# Side-chain variants at a nanobody interface with a YolD-like protein

The target was a YolD-like family protein from the Bacillus cereus group: MRTLRLCFGSEEKERIENILLCSLLSEEEILITYYEDGYLLSGYMTVVDIDPLNSAVICTDAFYNTMPLQFINIVNVK

The starting binder was a nanobody (VHH) of 121 residues: QVQLVETGGGLVQPGGSLRLSCTASGFTFSSYLMNWVRQAPGKGLEWLSSISSSGSITTYADSVKGRFTISRDNAKNTLYLQMNSLQPDDTAVYFCARLELYGEPGEGDYWGQGTQVTVSS

Nothing was measured at the bench; all structures and effects on binding were computed. Residues are numbered sequentially along each chain, without an antibody numbering scheme.

The site combined a helical face of the target, running from K13 to L25, with a strand-and-loop segment from I50 to S55 and the aromatic residues F8 and F71. The binder's CDR2 lay along the helical face, while its framework residues V37, W47 and W111 gathered around target L53. CDR3 reached across both regions. Each variant was built on, and compared with, the best design so far, termed the current lead.

## The CDR3 tip and the CDR2 serines

Carrying Y102D, the modelled complex appeared less stable than that of the starting design. Binder Y102, in CDR3, had rested against target F8, K13, E17 and F71, whereas the aspartate variant could not be placed reliably. Losing the ring and bringing a negative charge near target E17 may both have been costly.

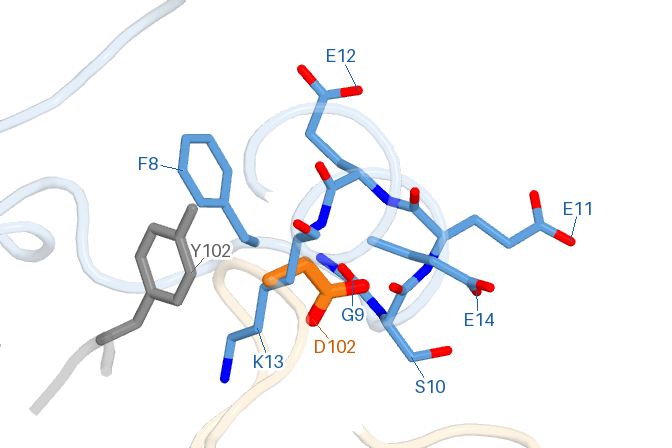
Y102D laid onto the earlier design's pose, with the old side chain in gray, the new one in orange and target residues, including F8, K13 and E14, in blue. These views use one predicted model apiece and draw its polar contacts as dashes; a bond that most other predictions lack is treated as absent in the text.

Introducing Y102D together with E104L decreased the predicted affinity. Binder E104 had only grazed target S55 and I72, and the position of this variant was again uncertain. Exchanging a nearby acid for leucine therefore did not rescue a binder with aspartate at 102.

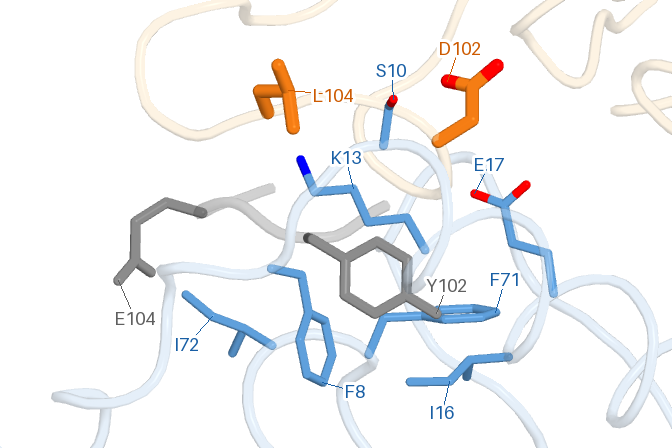
Y102D and E104L laid onto the earlier design's pose, near target F8, K13, E17, F71 and I72.

With S52Y in place, predicted binding fell. Binder S52, in CDR2, had made only glancing contact with target N18 and L21. No dependable arrangement emerged for the tyrosine variant, perhaps because there was little room for a ring beside the helix.

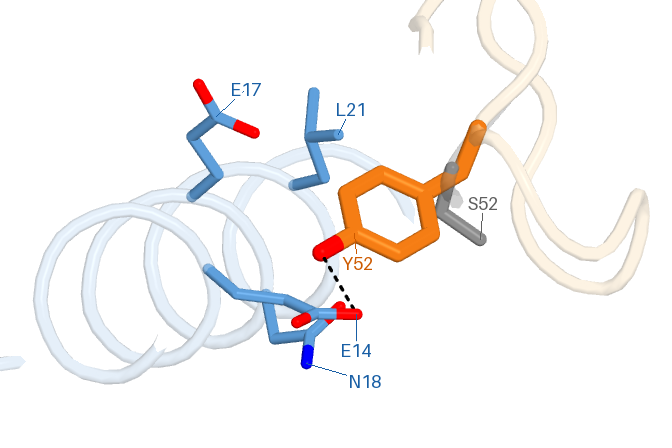
S52Y beside target E14, E17, N18 and L21.

With S53Y, computed binding was about the same as for the current lead. Binder S53 had touched target E14 and formed a hydrogen bond with it. The tyrosine lay against target E14 and E17, hydrogen bonding to E17 and to the backbone of E14, while binder L99 lost contact with target L53. The added interactions brought no net benefit, and serine was retained.

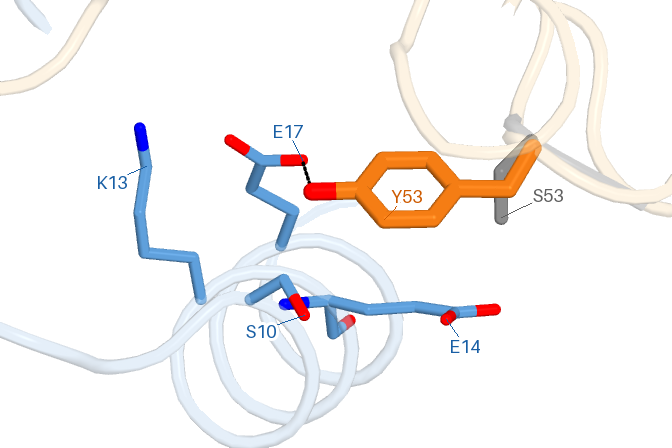
S53Y with target S10, K13, E14 and E17.

In the S53K variant, interaction with the target was predicted to be disfavoured. Lysine could in principle have replaced the serine's hydrogen bond to target E14 with a salt bridge, but no reliable structure supported this. An opposite charge nearby was apparently insufficient to anchor so flexible a side chain.

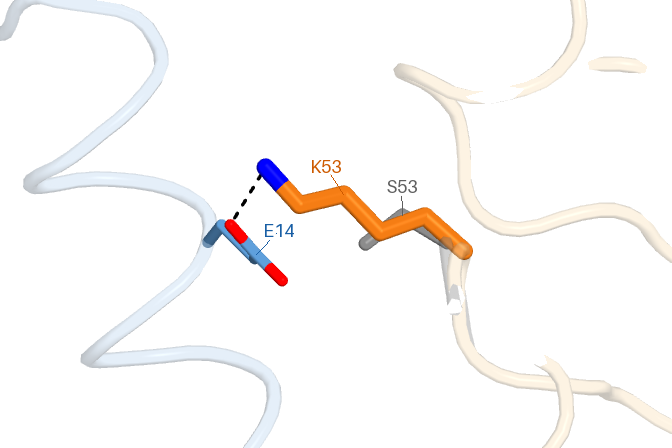
S53K next to target E14.

Carrying L101Y and Y102L, the complex was predicted to be less stable than with the current lead. The edits swapped neighbouring CDR3 residues, of which L101 had contacted target E17, P52 and F71. The new contacts could not be established, but the result suggested that the order of the aliphatic and aromatic side chains mattered.

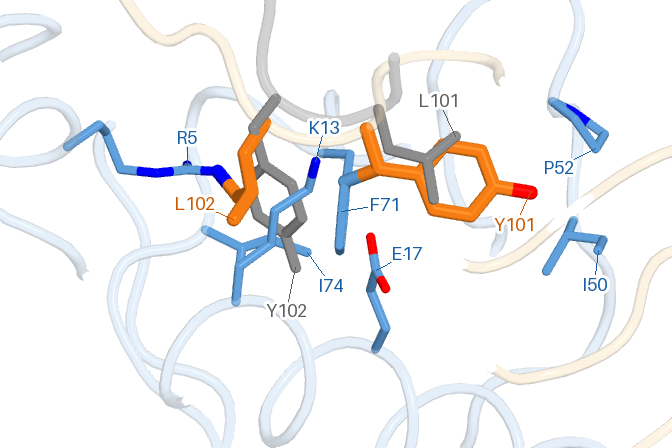
L101Y and Y102L among target K13, E17, P52 and F71.

Introducing Y102F increased the predicted affinity, and this variant became the current lead. Phenylalanine kept the contacts with target F8, K13, E17 and F71 and added I16, although binder L99 drew away from target L53. Without its hydroxyl, the ring probably settled better among the nonpolar groups, which include the carbon chains of lysine and glutamate.

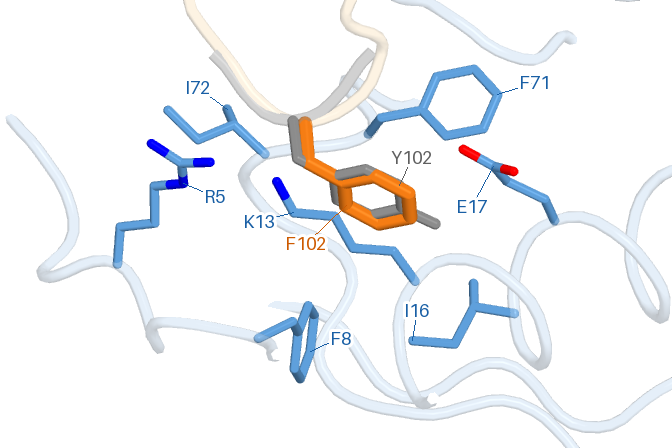
Y102F among target F8, K13, I16, E17 and F71.

With L101R in place, predicted binding fell sharply. The leucine had fitted against target E17, P52 and F71, and the arginine variant had no well-defined placement. Any attraction to E17 was presumably outweighed by the cost of putting a long, charged side chain against proline and phenylalanine.

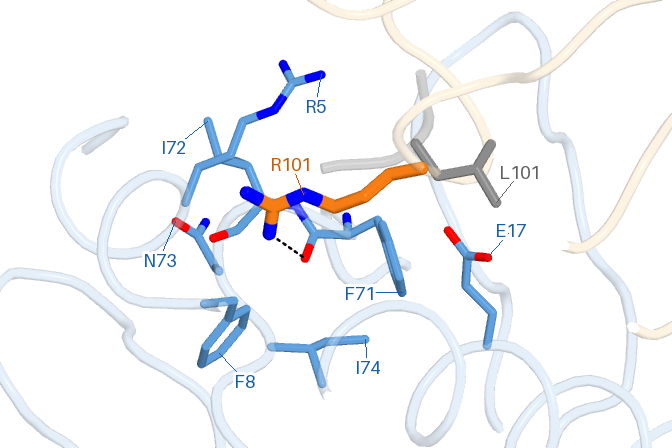
L101R with target R5, F8, E17 and F71.

## CDR2 position 57 on the target helix

With I57L, modelled binding was stronger than for the current lead, and the edit was carried forward alongside Y102F. Isoleucine had contacted target N18, L21, C22 and L25, and leucine kept all of these except C22. The contacts alone did not explain the gain, though moving the branch point away from the backbone may have eased the fit.

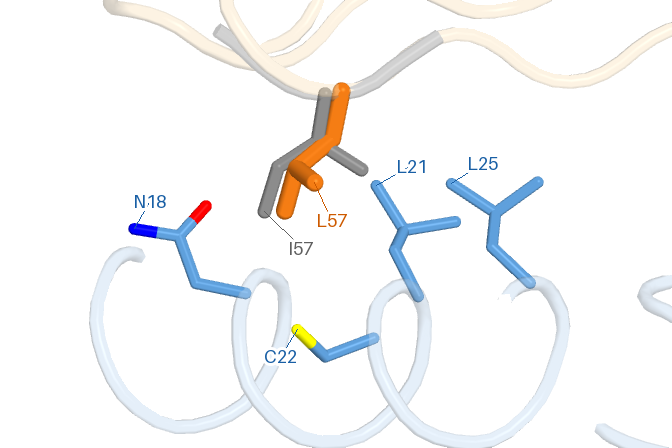
I57L against target N18, L21, C22 and L25.

In the L57H variant, the interaction was predicted to be strongly disfavoured. Histidine still reached target L21 and L25 and exchanged N18 for C22. A polar ring was probably a poor partner for the two target leucines, even though it remained in contact with them.

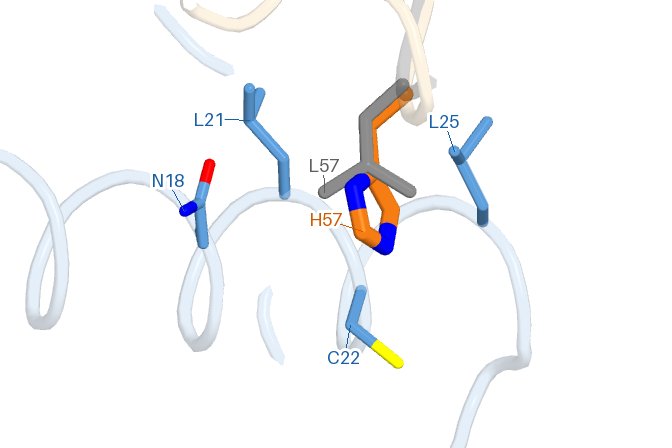
L57H against target N18, L21, C22 and L25.

## CDR3 between the target helix and loop

Carrying L99Y and L101Y, the modelled complex appeared far less stable than that of the current lead. Both binder leucines had rested on target P52, with L101 also meeting E17 and F71. The variant gave no trustworthy structure. Two tyrosines may have crowded this surface, but their separate effects were not resolved.

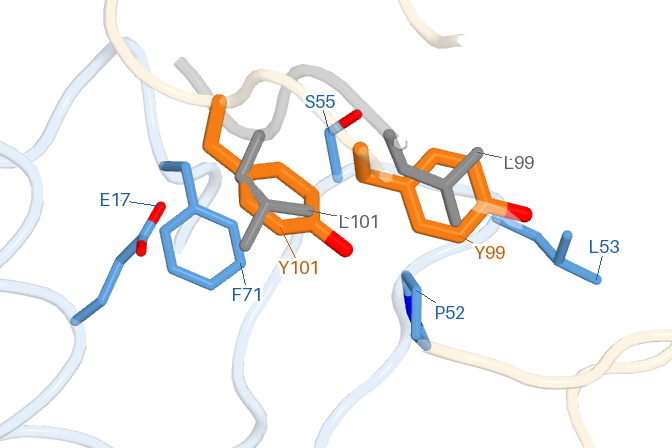
L99Y and L101Y near target E17, P52, L53 and F71.

Introducing S53G and F102I greatly decreased the predicted affinity. Glycine lost the hydrogen bond to target E14, while isoleucine kept target F8, K13 and F71 but no longer reached I16 or E17. Elsewhere, binder L33 and L45 gained contacts with target L21 and L53, respectively, and binder P105 left target N54. Either edit could have contributed, since each gave up contact with the helix.

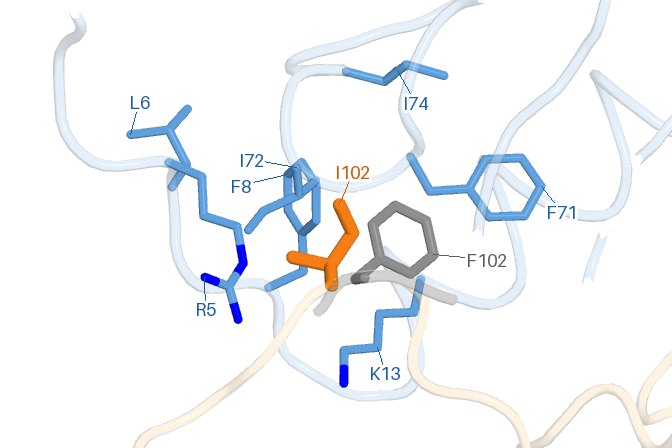
F102I, one of the paired edits, with target F8, K13, F71 and I72.

With E100R in place, computed binding dropped steeply. Binder E100 had formed a salt bridge with target K13, whereas arginine merely brushed target S55. The binder shifted: its F102 lost target F8, its P105 moved from target N54 to I72, and its L99 regained target L53. Reversing the charge probably removed an attraction that helped to position the whole loop.

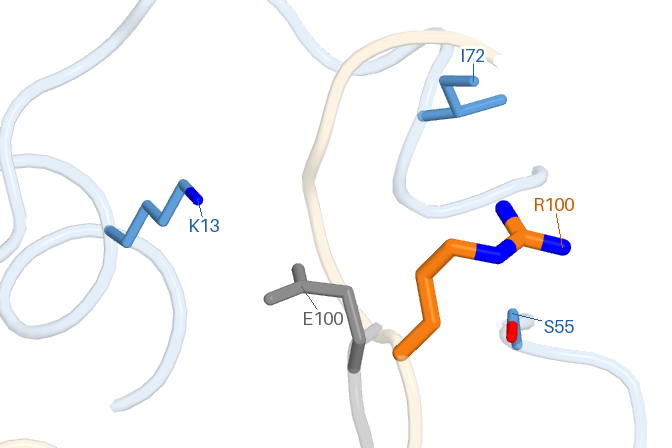
E100R with target K13, S55 and I72.

## CDR2 and CDR3 around target L21 and P52

With T59N and L99I, predicted binding was much weaker than for the current lead. Binder T59 had lain against target L24 and binder L99 against target P52, but neither replacement could be located with confidence. Loss of the threonine methyl group and altered branching at 99 were both plausible causes.

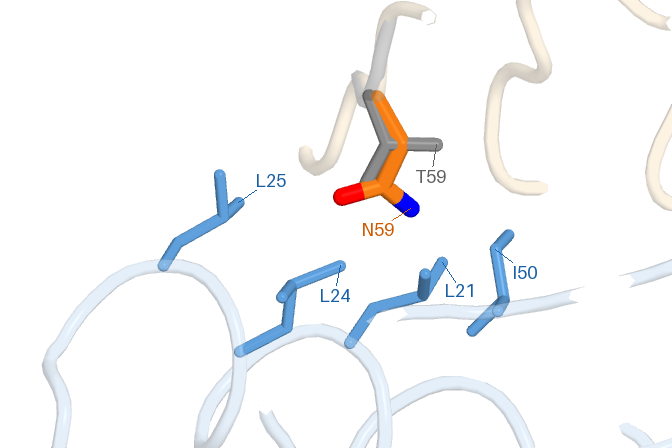
T59N, with the variant laid onto the earlier design's pose, near target L21, L24, L25 and I50.

When S52Y was made again, now alongside L57 and F102, the interaction was predicted to be heavily disfavoured. Unlike the lightly touching serine, tyrosine pressed against target E14, N18 and L21 and formed a hydrogen bond to the E14 backbone. Binder L57 gained target C22, but binder S53 lost its packing against target E14. The ring may have made its contacts at the expense of the surrounding loop's fit.

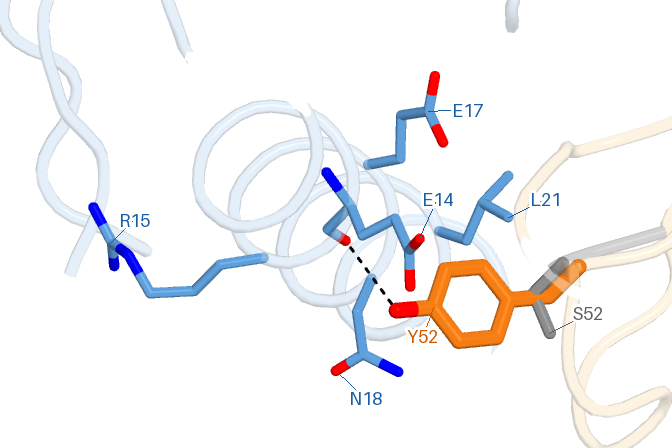
S52Y with target E14, R15, E17, N18 and L21.

Carrying L57W, the complex was computed to be far less stable than with the current lead. Leucine had spanned target N18, L21 and L25, whereas no reliable binding mode was found with tryptophan. The indole was probably too bulky, suggesting that hydrophobicity alone was insufficient here.

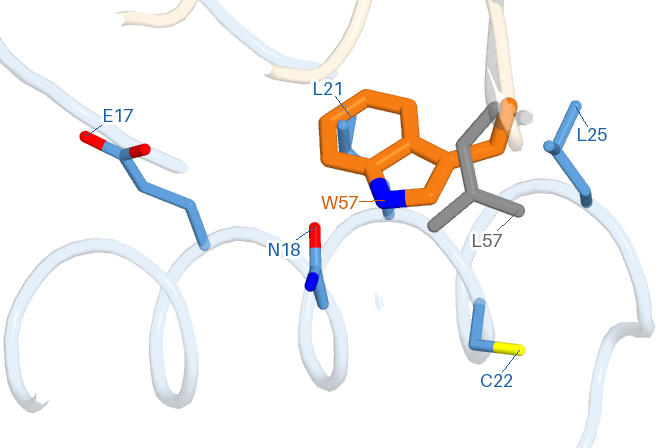
L57W laid onto the earlier design's pose, beside target N18, L21, C22 and L25.

Introducing L99N markedly lowered the expected affinity and left the binder's placement uncertain. Leucine had offered a nonpolar surface to target P52. An amide would be costly to bury against a proline ring, which offers it no hydrogen bond, and this may account for the loss.

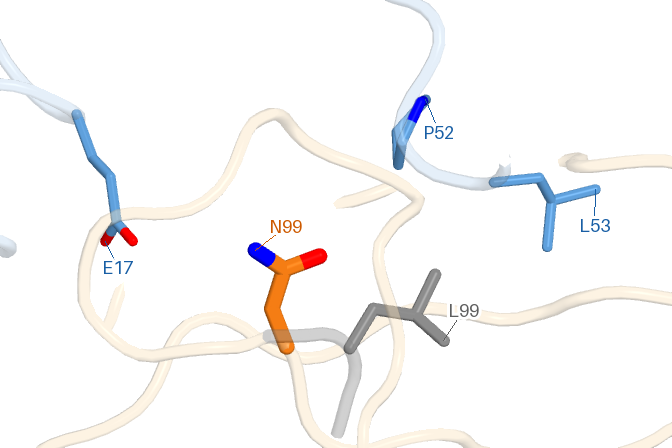
L99N laid onto the earlier design's pose, near target E17, P52 and L53.

With S52Q and T59S in place, predicted binding fell substantially. Glutamine made closer contact with target N18 than serine had, while serine at 59 gave up the packing against target L24 and only skimmed L21, L24 and I50. Added bulk at 52, the missing methyl group at 59, or both could have been responsible.

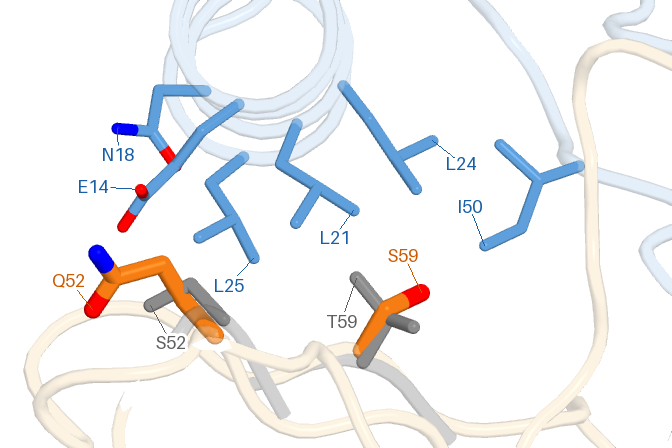
S52Q and T59S with target N18, L21, L24 and I50.

With S50M and E104P, modelled binding was stronger than for the current lead, and both edits were kept. Binder S50 had scarcely reached target I50 and P52. Methionine lay against both and also met target L21, while binder W47 lost its contact with I50. Proline at 104, like the glutamate before it, stayed peripheral, lightly touching target S55 and I72 and now R2. Methionine may have filled a hydrophobic gap and proline may have stiffened CDR3, but neither edit was examined alone.

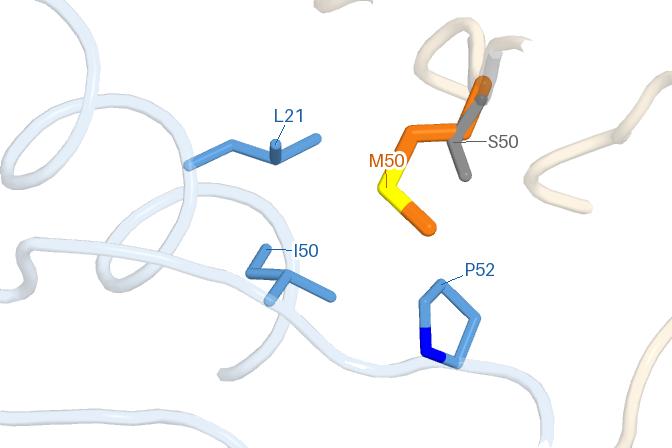
S50M with target L21, I50 and P52.

## The interface as a whole

The best design carried S50M, I57L, Y102F and E104P and was predicted to bind far better than the start. Its sequence was: QVQLVETGGGLVQPGGSLRLSCTASGFTFSSYLMNWVRQAPGKGLEWLSMISSSGSLTTYADSVKGRFTISRDNAKNTLYLQMNSLQPDDTAVYFCARLELFGPPGEGDYWGQGTQVTVSS

Its interface was modelled with confidence and also included a contact between binder L33 and target E17, and a backbone hydrogen bond from binder G103 to target S55.

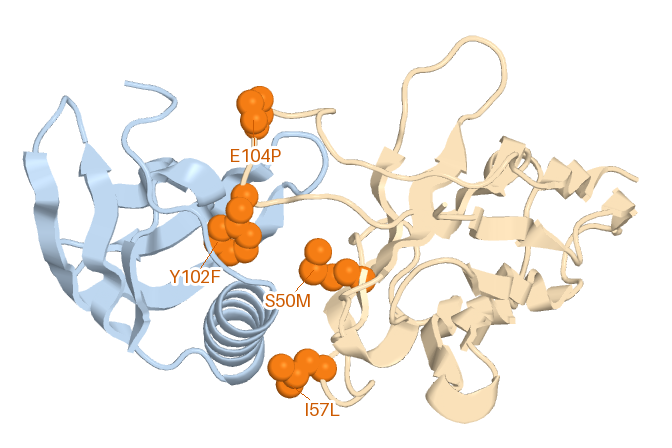
The whole final complex, with the target in pale blue, the binder in pale orange and the side chains that differ from the start as orange spheres.

Against this target, the predictions favoured a closely fitted hydrophobic surface with a few polar anchors. In CDR3, this meant phenylalanine at 102 among target F8, I16 and F71, leucines at 99 and 101 over target P52, and glutamate at 100 opposite target K13. In CDR2, it meant leucine at 57 against target L21 and L25, a small residue at 52, and serine or tyrosine at 53 to form a hydrogen bond with target E14. Methionine at 50 and proline at 104 were favoured as a pair, and the support for threonine at 59 likewise came only from paired edits. Framework residues V37, W47 and W111 covered target L53 in the final design and were never varied.

The predictions argued against aspartate at binder position 102, positive charge at 53, 100 or 101, polar replacements for the leucines at 57 and 99, and large rings at 52 or 57. They favoured side chains matched to the target in size and polarity over those that simply added contacts.